# Substitutions in a minibinder against an AraC effector-binding domain protein

The target is an AraC effector-binding domain-containing protein from Bacteroidales. Its site spans helices, strands and loops, and mixes aromatic side chains with acidic ones. The binder is a 70-residue minibinder with four helices.

Target sequence: MKINSTEIKNLEQIKTIAISHTGDYSGIGNVFEKLAAWAGANNLWEASPKMAGVYHDDPMNTPVEKLRSEACLEDLSGIEPENGMKRYTISGGKYYVMQVEVTMGEYDEAWKKVYVDINEKGYECDSRDHYELYLSCAGDVQDPNAPWVVELRIPLK

Starting binder sequence: MKKLTKKQIEQADQALFLYLKFNPEAGKAVLKDLPDKEVKEELYELYFENQKKGKTFSETIEEFKKRRKQ

All structures and binding effects here are model predictions, and experiments might show otherwise. Each mutant is made from, and compared with, the best design so far, called the working design. Substitutions always refer to the binder.

## Helix 1 and the adjoining contacts

The Q14I/F22Y/Q51Y variant is predicted to bind the target less tightly than the starting design. At the start, binder Q14 and F22 in helix 1 rest against target W148 and the target's I28/G29/F32 patch, respectively, and binder Q51 in helix 3 meets target G40. The mutant cannot be placed reliably on the target, so its contacts offer no explanation. The starting design is kept.

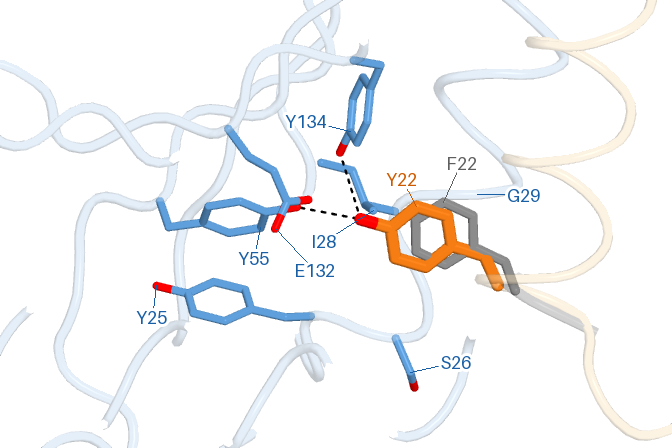
F22Y near target I28, G29 and Y55, with the old side chain in gray, the new one in orange and target residues in blue. Throughout, dashed lines are the polar contacts of just the one model drawn; the discussion ignores those that don't recur across predictions.

Mutant Q11E shows enhanced predicted binding. Both side chains lie against target W45 from helix 1. Binder Q51 and T56 gain contacts with target A41 and K34, respectively, while the backbone of binder L34 loses its hydrogen bond to target Q142. Glutamate keeps nearly the shape of glutamine, so the benefit may come from its charge. Q11E enters the working design.

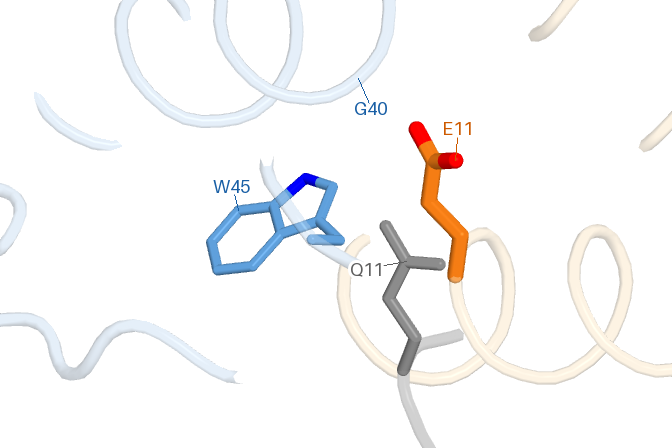
Q11E beside target G40 and W45.

K21R/V30L/K55L renders the binder far more potent in predicted binding. In the working design, K21 of helix 1 lies against target Y107 and Y134 but lacks the salt bridge to target E132 seen at the start. R21 keeps the Y107 contact and forms that bridge, plausibly because its flat, charged end suits an acid set among aromatic rings. Binder K7 also gains a hydrogen bond to target S48, and binder L16 and L31 reach target V141 and M104. Position 30 in helix 2 makes no lasting contact and loop position 55 still only grazes target A37, so R21 is the likeliest contributor, although it is not isolated. All three substitutions are carried forward.

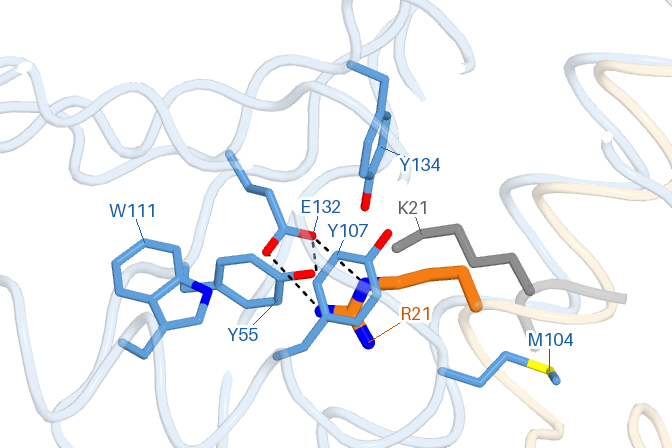
K21R among target Y107, W111, E132 and Y134.

## The target's loops and helical face

If E11Q/L31I/Q51F is made, the binder is expected to bind far worse. Binder Q11 stays against target W45 without the charge. In helix 2, I31 keeps target M104 and P144 but loses Q142, which also loses its hydrogen bond from binder K40. The ring of binder F51 cannot replace glutamine's hydrogen bond to the target A41 backbone. Any of these losses may contribute, and the mutant is set aside.

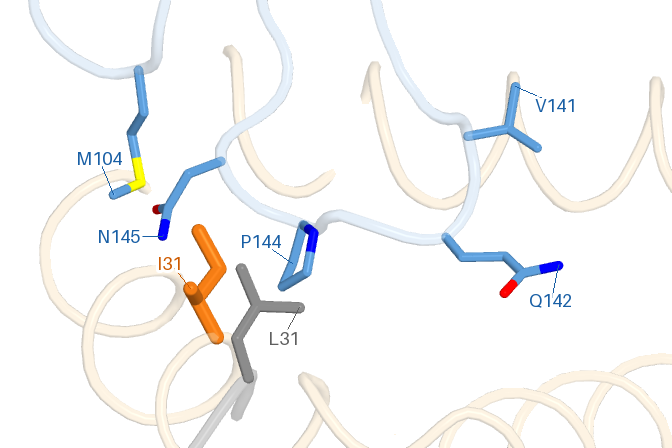
L31I near target M104, Q142 and P144.

The F17L/R21Y/L31S variant is predicted to bind far less tightly than the working design. Binder F17 in helix 1 sits among target Y107, Y134 and W148, whereas L17 exchanges the tyrosines for target C137 and V141. Binder Y21 meets target W148 in place of Y107 and E132, and the small S31 only brushes target P144. Lost aromatic packing, charge pairing and loop coverage probably share the cost.

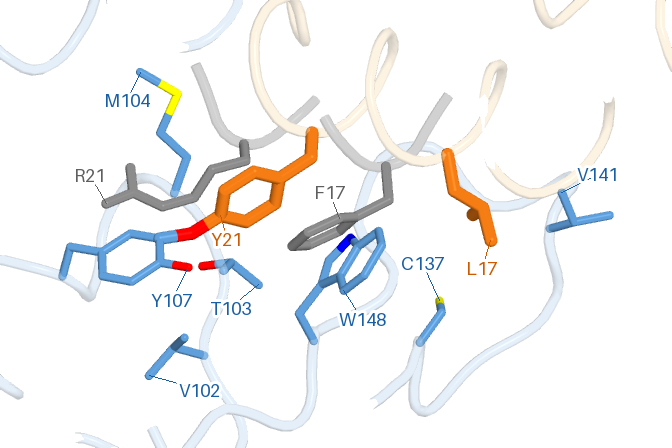
R21Y and F17L with target Y107, C137, V141 and W148.

Mutant E11Q/F22A/P24A shows greatly diminished predicted binding and yields no dependable complex. Beforehand, binder E11 meets target W45, F22 covers target I28, G29 and F32, and P24 in helix 2 grazes target M104. Removing the F22 ring could leave that helical patch uncovered, but its effect cannot be separated from the others.

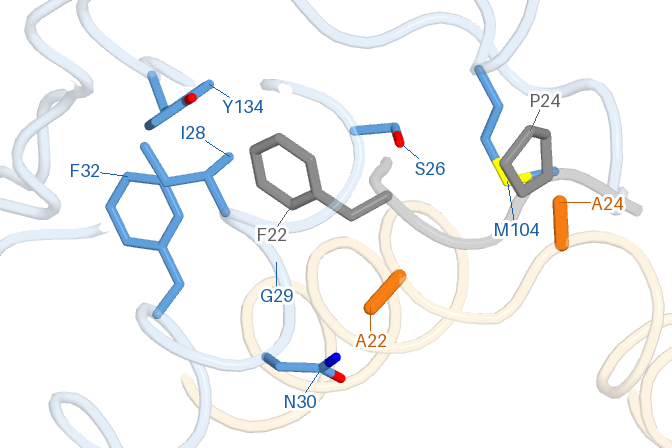
F22A and P24A near target I28, G29, F32 and M104.

K7Y/Y19K/F57I leaves the binder far less potent in predicted binding. In helix 1, Y7 leans on target E46 instead of hydrogen bonding to target S48. Binder positions 19 (helix 1) and 57 (helix 4) go from grazing target E33 to resting against it, and K19 adds a salt bridge. However, binder K40 and Q51 lose their hydrogen bonds to target Q142 and A41. The new contacts apparently do not make up for those surrendered.

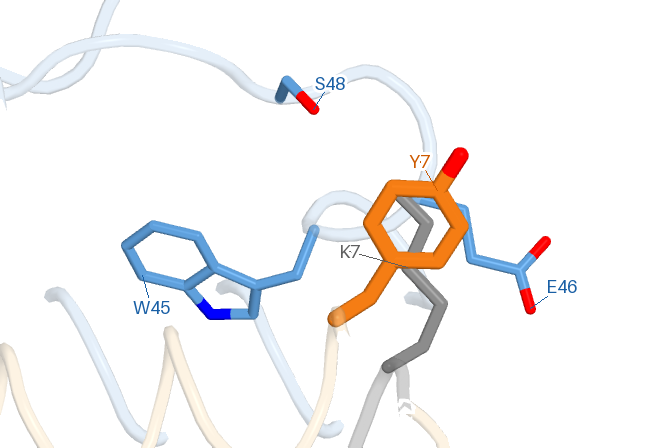
K7Y beside target W45, E46 and S48.

## The aromatic cluster around target E132

With Q14V/R21M/L31F, the binder is expected to bind far worse. The replaced side chains meet target W45 (binder Q14), target Y107 and E132 (binder R21), and the target's loops (binder L31). No reliable arrangement emerges for the mutant. Methionine cannot form the salt bridge, which is one possible cause.

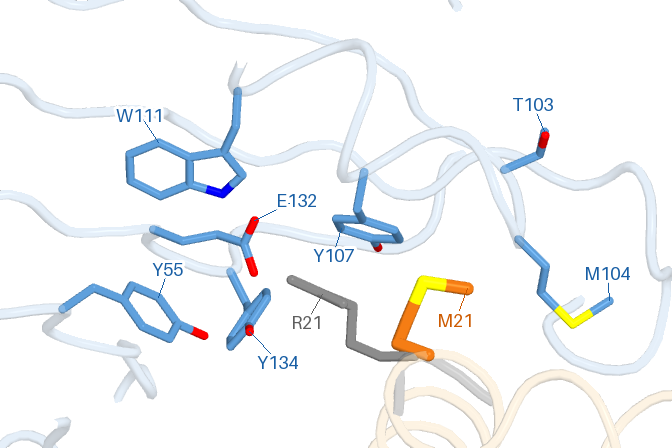
R21M laid onto the earlier design's pose, near target Y107, E132 and Y134.

The R21M/Q51W/T56H variant is predicted to bind far less tightly, and its placement is also uncertain. It removes the charge facing target E132, the amide bonded to the target A41 backbone, and the loop threonine lying against target E33 and K34. The result is consistent with a need for R21 but does not isolate it.

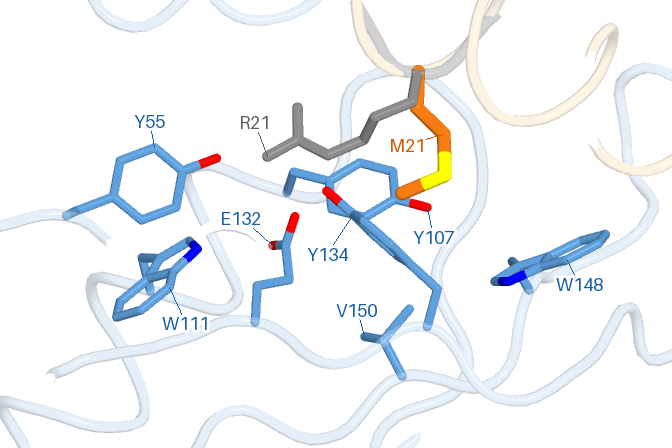
R21M superimposed on the earlier design's pose, with target Y107, W111, E132 and W148.

Mutant F17M leaves predicted binding roughly preserved. Binder M17 keeps target W148 but loses Y107 and Y134, while neighboring binder L18 picks up Y134. Binder L31 and K40 lose a contact with target M104 and a hydrogen bond to target Q142, respectively. A flexible hydrophobic chain seems an adequate stand-in for the ring, but the working design keeps F17.

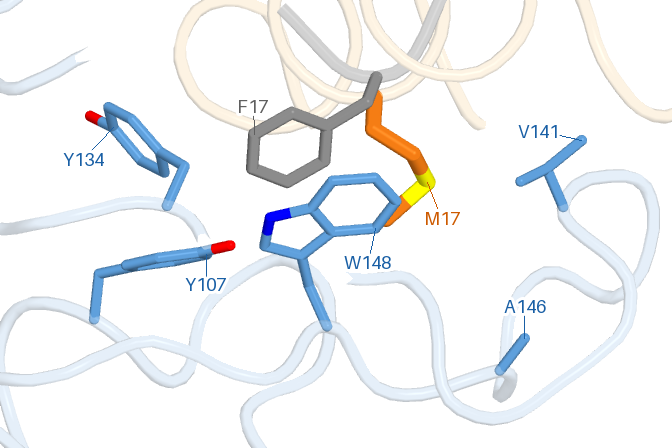
F17M among target Y107, Y134 and W148.

F17Y/L31Y/Q51F renders the binder far less potent in predicted binding. It adds a hydroxyl within the aromatic cluster, puts a bulky ring where binder L31 meets the target's loops, and removes the hydrogen-bonding group facing target A41. Crowding or unsatisfied polar groups could be responsible, but the modelled complex is too uncertain to tell.

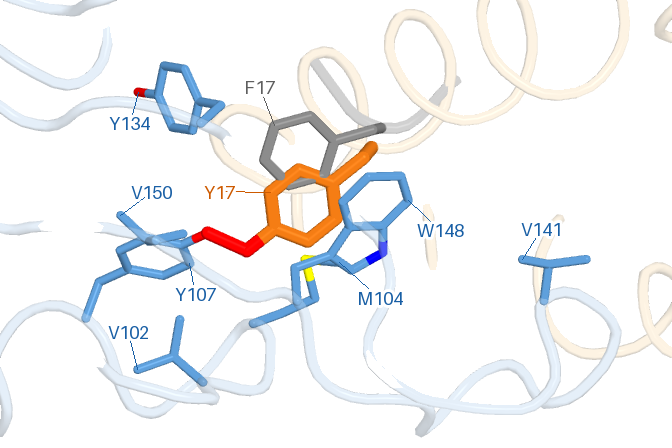
F17Y near target M104, Y107, Y134 and W148.

If R21W is made, the binder is expected to bind far worse. Tryptophan spreads over target V102, T103, M104, Y107 and W148, but the salt bridge to target E132 disappears. Binder F17 also loses target Y107 and Y134, and binder L20 loses target M104. This single substitution suggests that broader packing cannot replace the charge pair, and that the large ring disturbs its neighbors.

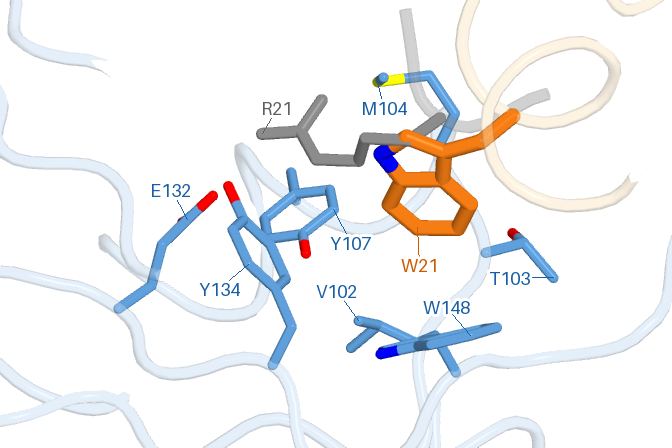
R21W with target M104, Y107, E132 and W148.

## The surface around target W45

The E11K variant is predicted to bind far less tightly than the working design. Lysine still lies against target W45, but binder Q14 loses that contact, binder L31 leaves target M104, and binder K40 loses its hydrogen bond to target Q142. The reversed charge is a plausible cause, although no direct charged partner is evident.

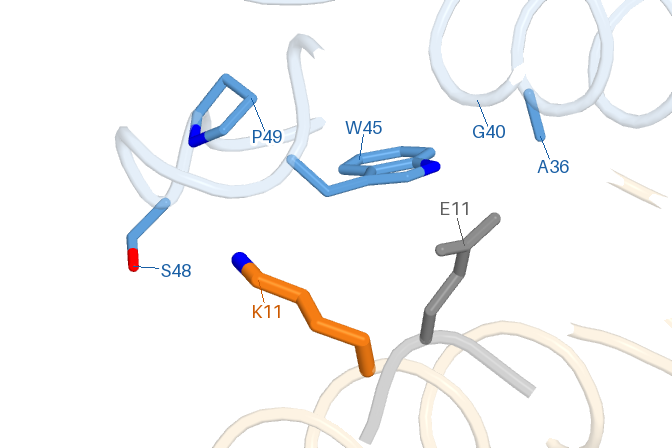
E11K near target G40, W45 and S48.

Mutant E11Q shows diminished predicted binding. Glutamine keeps the packing against target W45 and adds a hydrogen bond to it, while the losses elsewhere match those of E11K. The predictions thus order position 11 as glutamate, then glutamine, then lysine. This suggests a preference for negative charge that the direct contacts do not explain, and E11 stays.

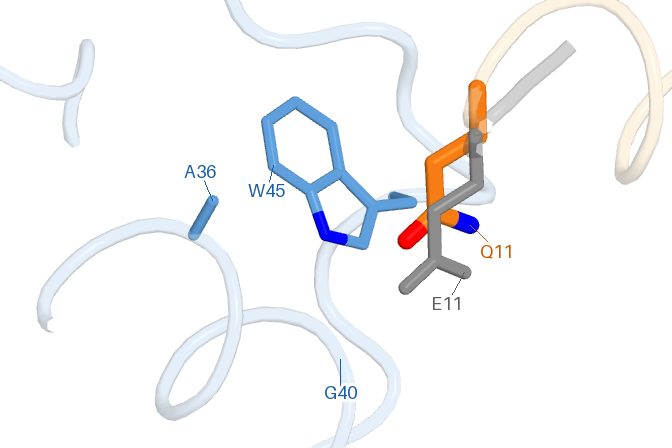
E11Q beside target A36, G40 and W45.

Q14M/L20N/K40F makes the binder more potent in predicted binding. Binder Q14 meets only target W45, whereas M14 also reaches target M51, Y134 and W148, a largely nonpolar surface suited to a flexible hydrophobic chain. Binder N20 in helix 1 stays against target M104, although binder L31 loses it. F40 in helix 3 keeps touching target Q142 without lysine's hydrogen bond. The contacts point to M14, but no mutant tests it alone. All three substitutions join the working design.

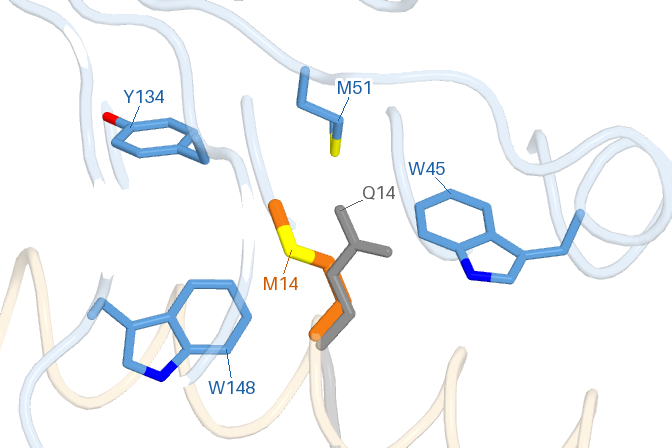
Q14M among target W45, M51, Y134 and W148.

## Binder position 17 and helices 2 and 3

If F17M/K28E/P35Q is made, the binder is expected to bind about equally well. Binder M17 keeps target Y134 and W148 but loses Y107, and binder M14 loses target M51 and W148. In helix 2, E28 only skims target M104, where K28 rested, and loop position 35 has no lasting contact either way. Methionine again appears tolerated at position 17, but the working design is unchanged.

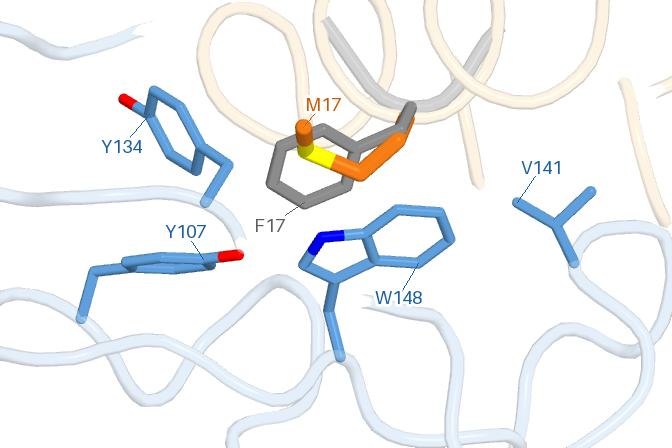
F17M near target Y107, Y134, V141 and W148.

The F17Q/Y19N/Q51W variant is predicted to bind far less tightly and finds no well-defined position on the target. It places a polar amide where binder F17 meets the aromatic cluster, and a bulky ring where binder Q51 fits against target A37, G40 and A41. Either seems a likelier cause than replacing binder Y19, which only grazes target E33.

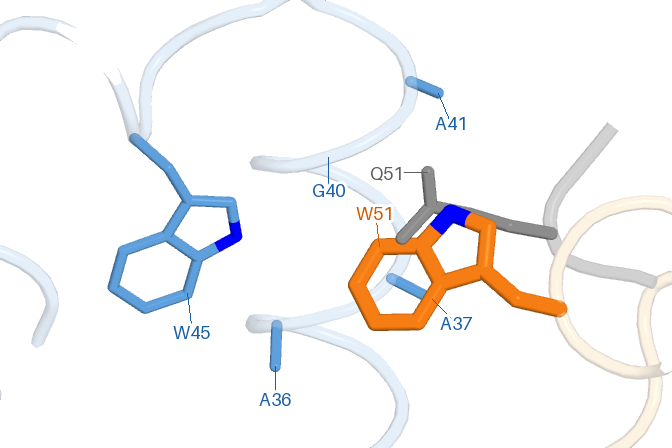
Q51W beside target A37, G40, A41 and W45.

Mutant F48I leaves predicted binding essentially preserved. Neither side chain at this helix 3 position makes a persistent target contact, which probably explains the indifference. F48 is retained.

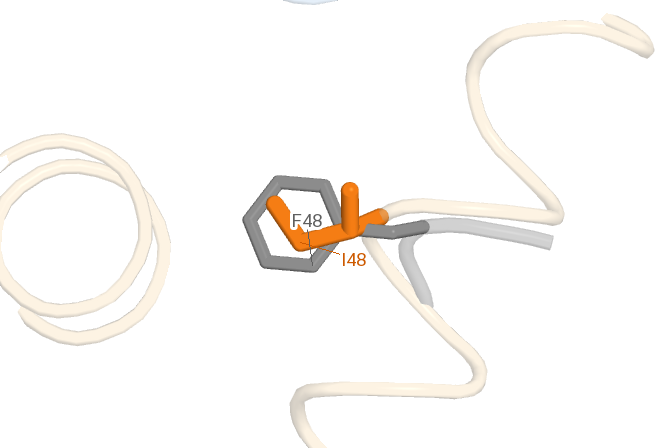
F48I, with no target residue close enough to be drawn.

## The whole interface

The best design overall carries Q11E, Q14M, L20N, K21R, V30L, K40F and K55L. It is predicted to bind far better than the start, with a confidently modelled interface.

Final binder sequence: MKKLTKKQIEEADMALFLYNRFNPEAGKALLKDLPDKEVFEELYELYFENQKKGLTFSETIEEFKKRRKQ

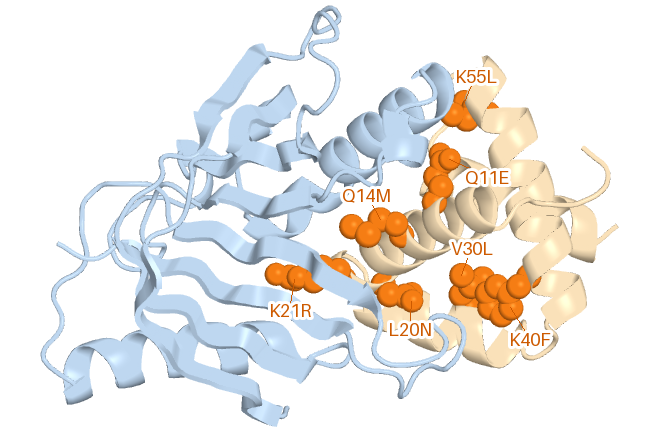
The final complex, with the target in pale blue, the binder in pale orange and side chains that differ from the start as orange spheres.

The predictions favor an interface carried by binder helix 1. Single substitutions support glutamate at position 11 against target W45, and arginine at 21, lying on target Y107 and paired with target E132. Position 17 suits a hydrophobic side chain, phenylalanine or methionine, against target W148 and the nearby tyrosines.

Combined substitutions give less certain support to methionine at 14 between target W45 and the strands, and to phenylalanine at 22 on target I28, G29 and F32. The same holds for leucine at 31 on the target's Q142/P144 loop, and for hydrogen-bonding side chains at 7 and 51, facing target S48 and the A41 backbone.

The predictions disfavor neutralizing or reversing the charge at position 11 and exchanging R21 for tryptophan. Every mutant with an uncharged residue at 21 or an aromatic ring at 51 also fares worse, though most carry other changes. Added nonpolar contact appears most useful when E11 and the R21 salt bridge stay in place.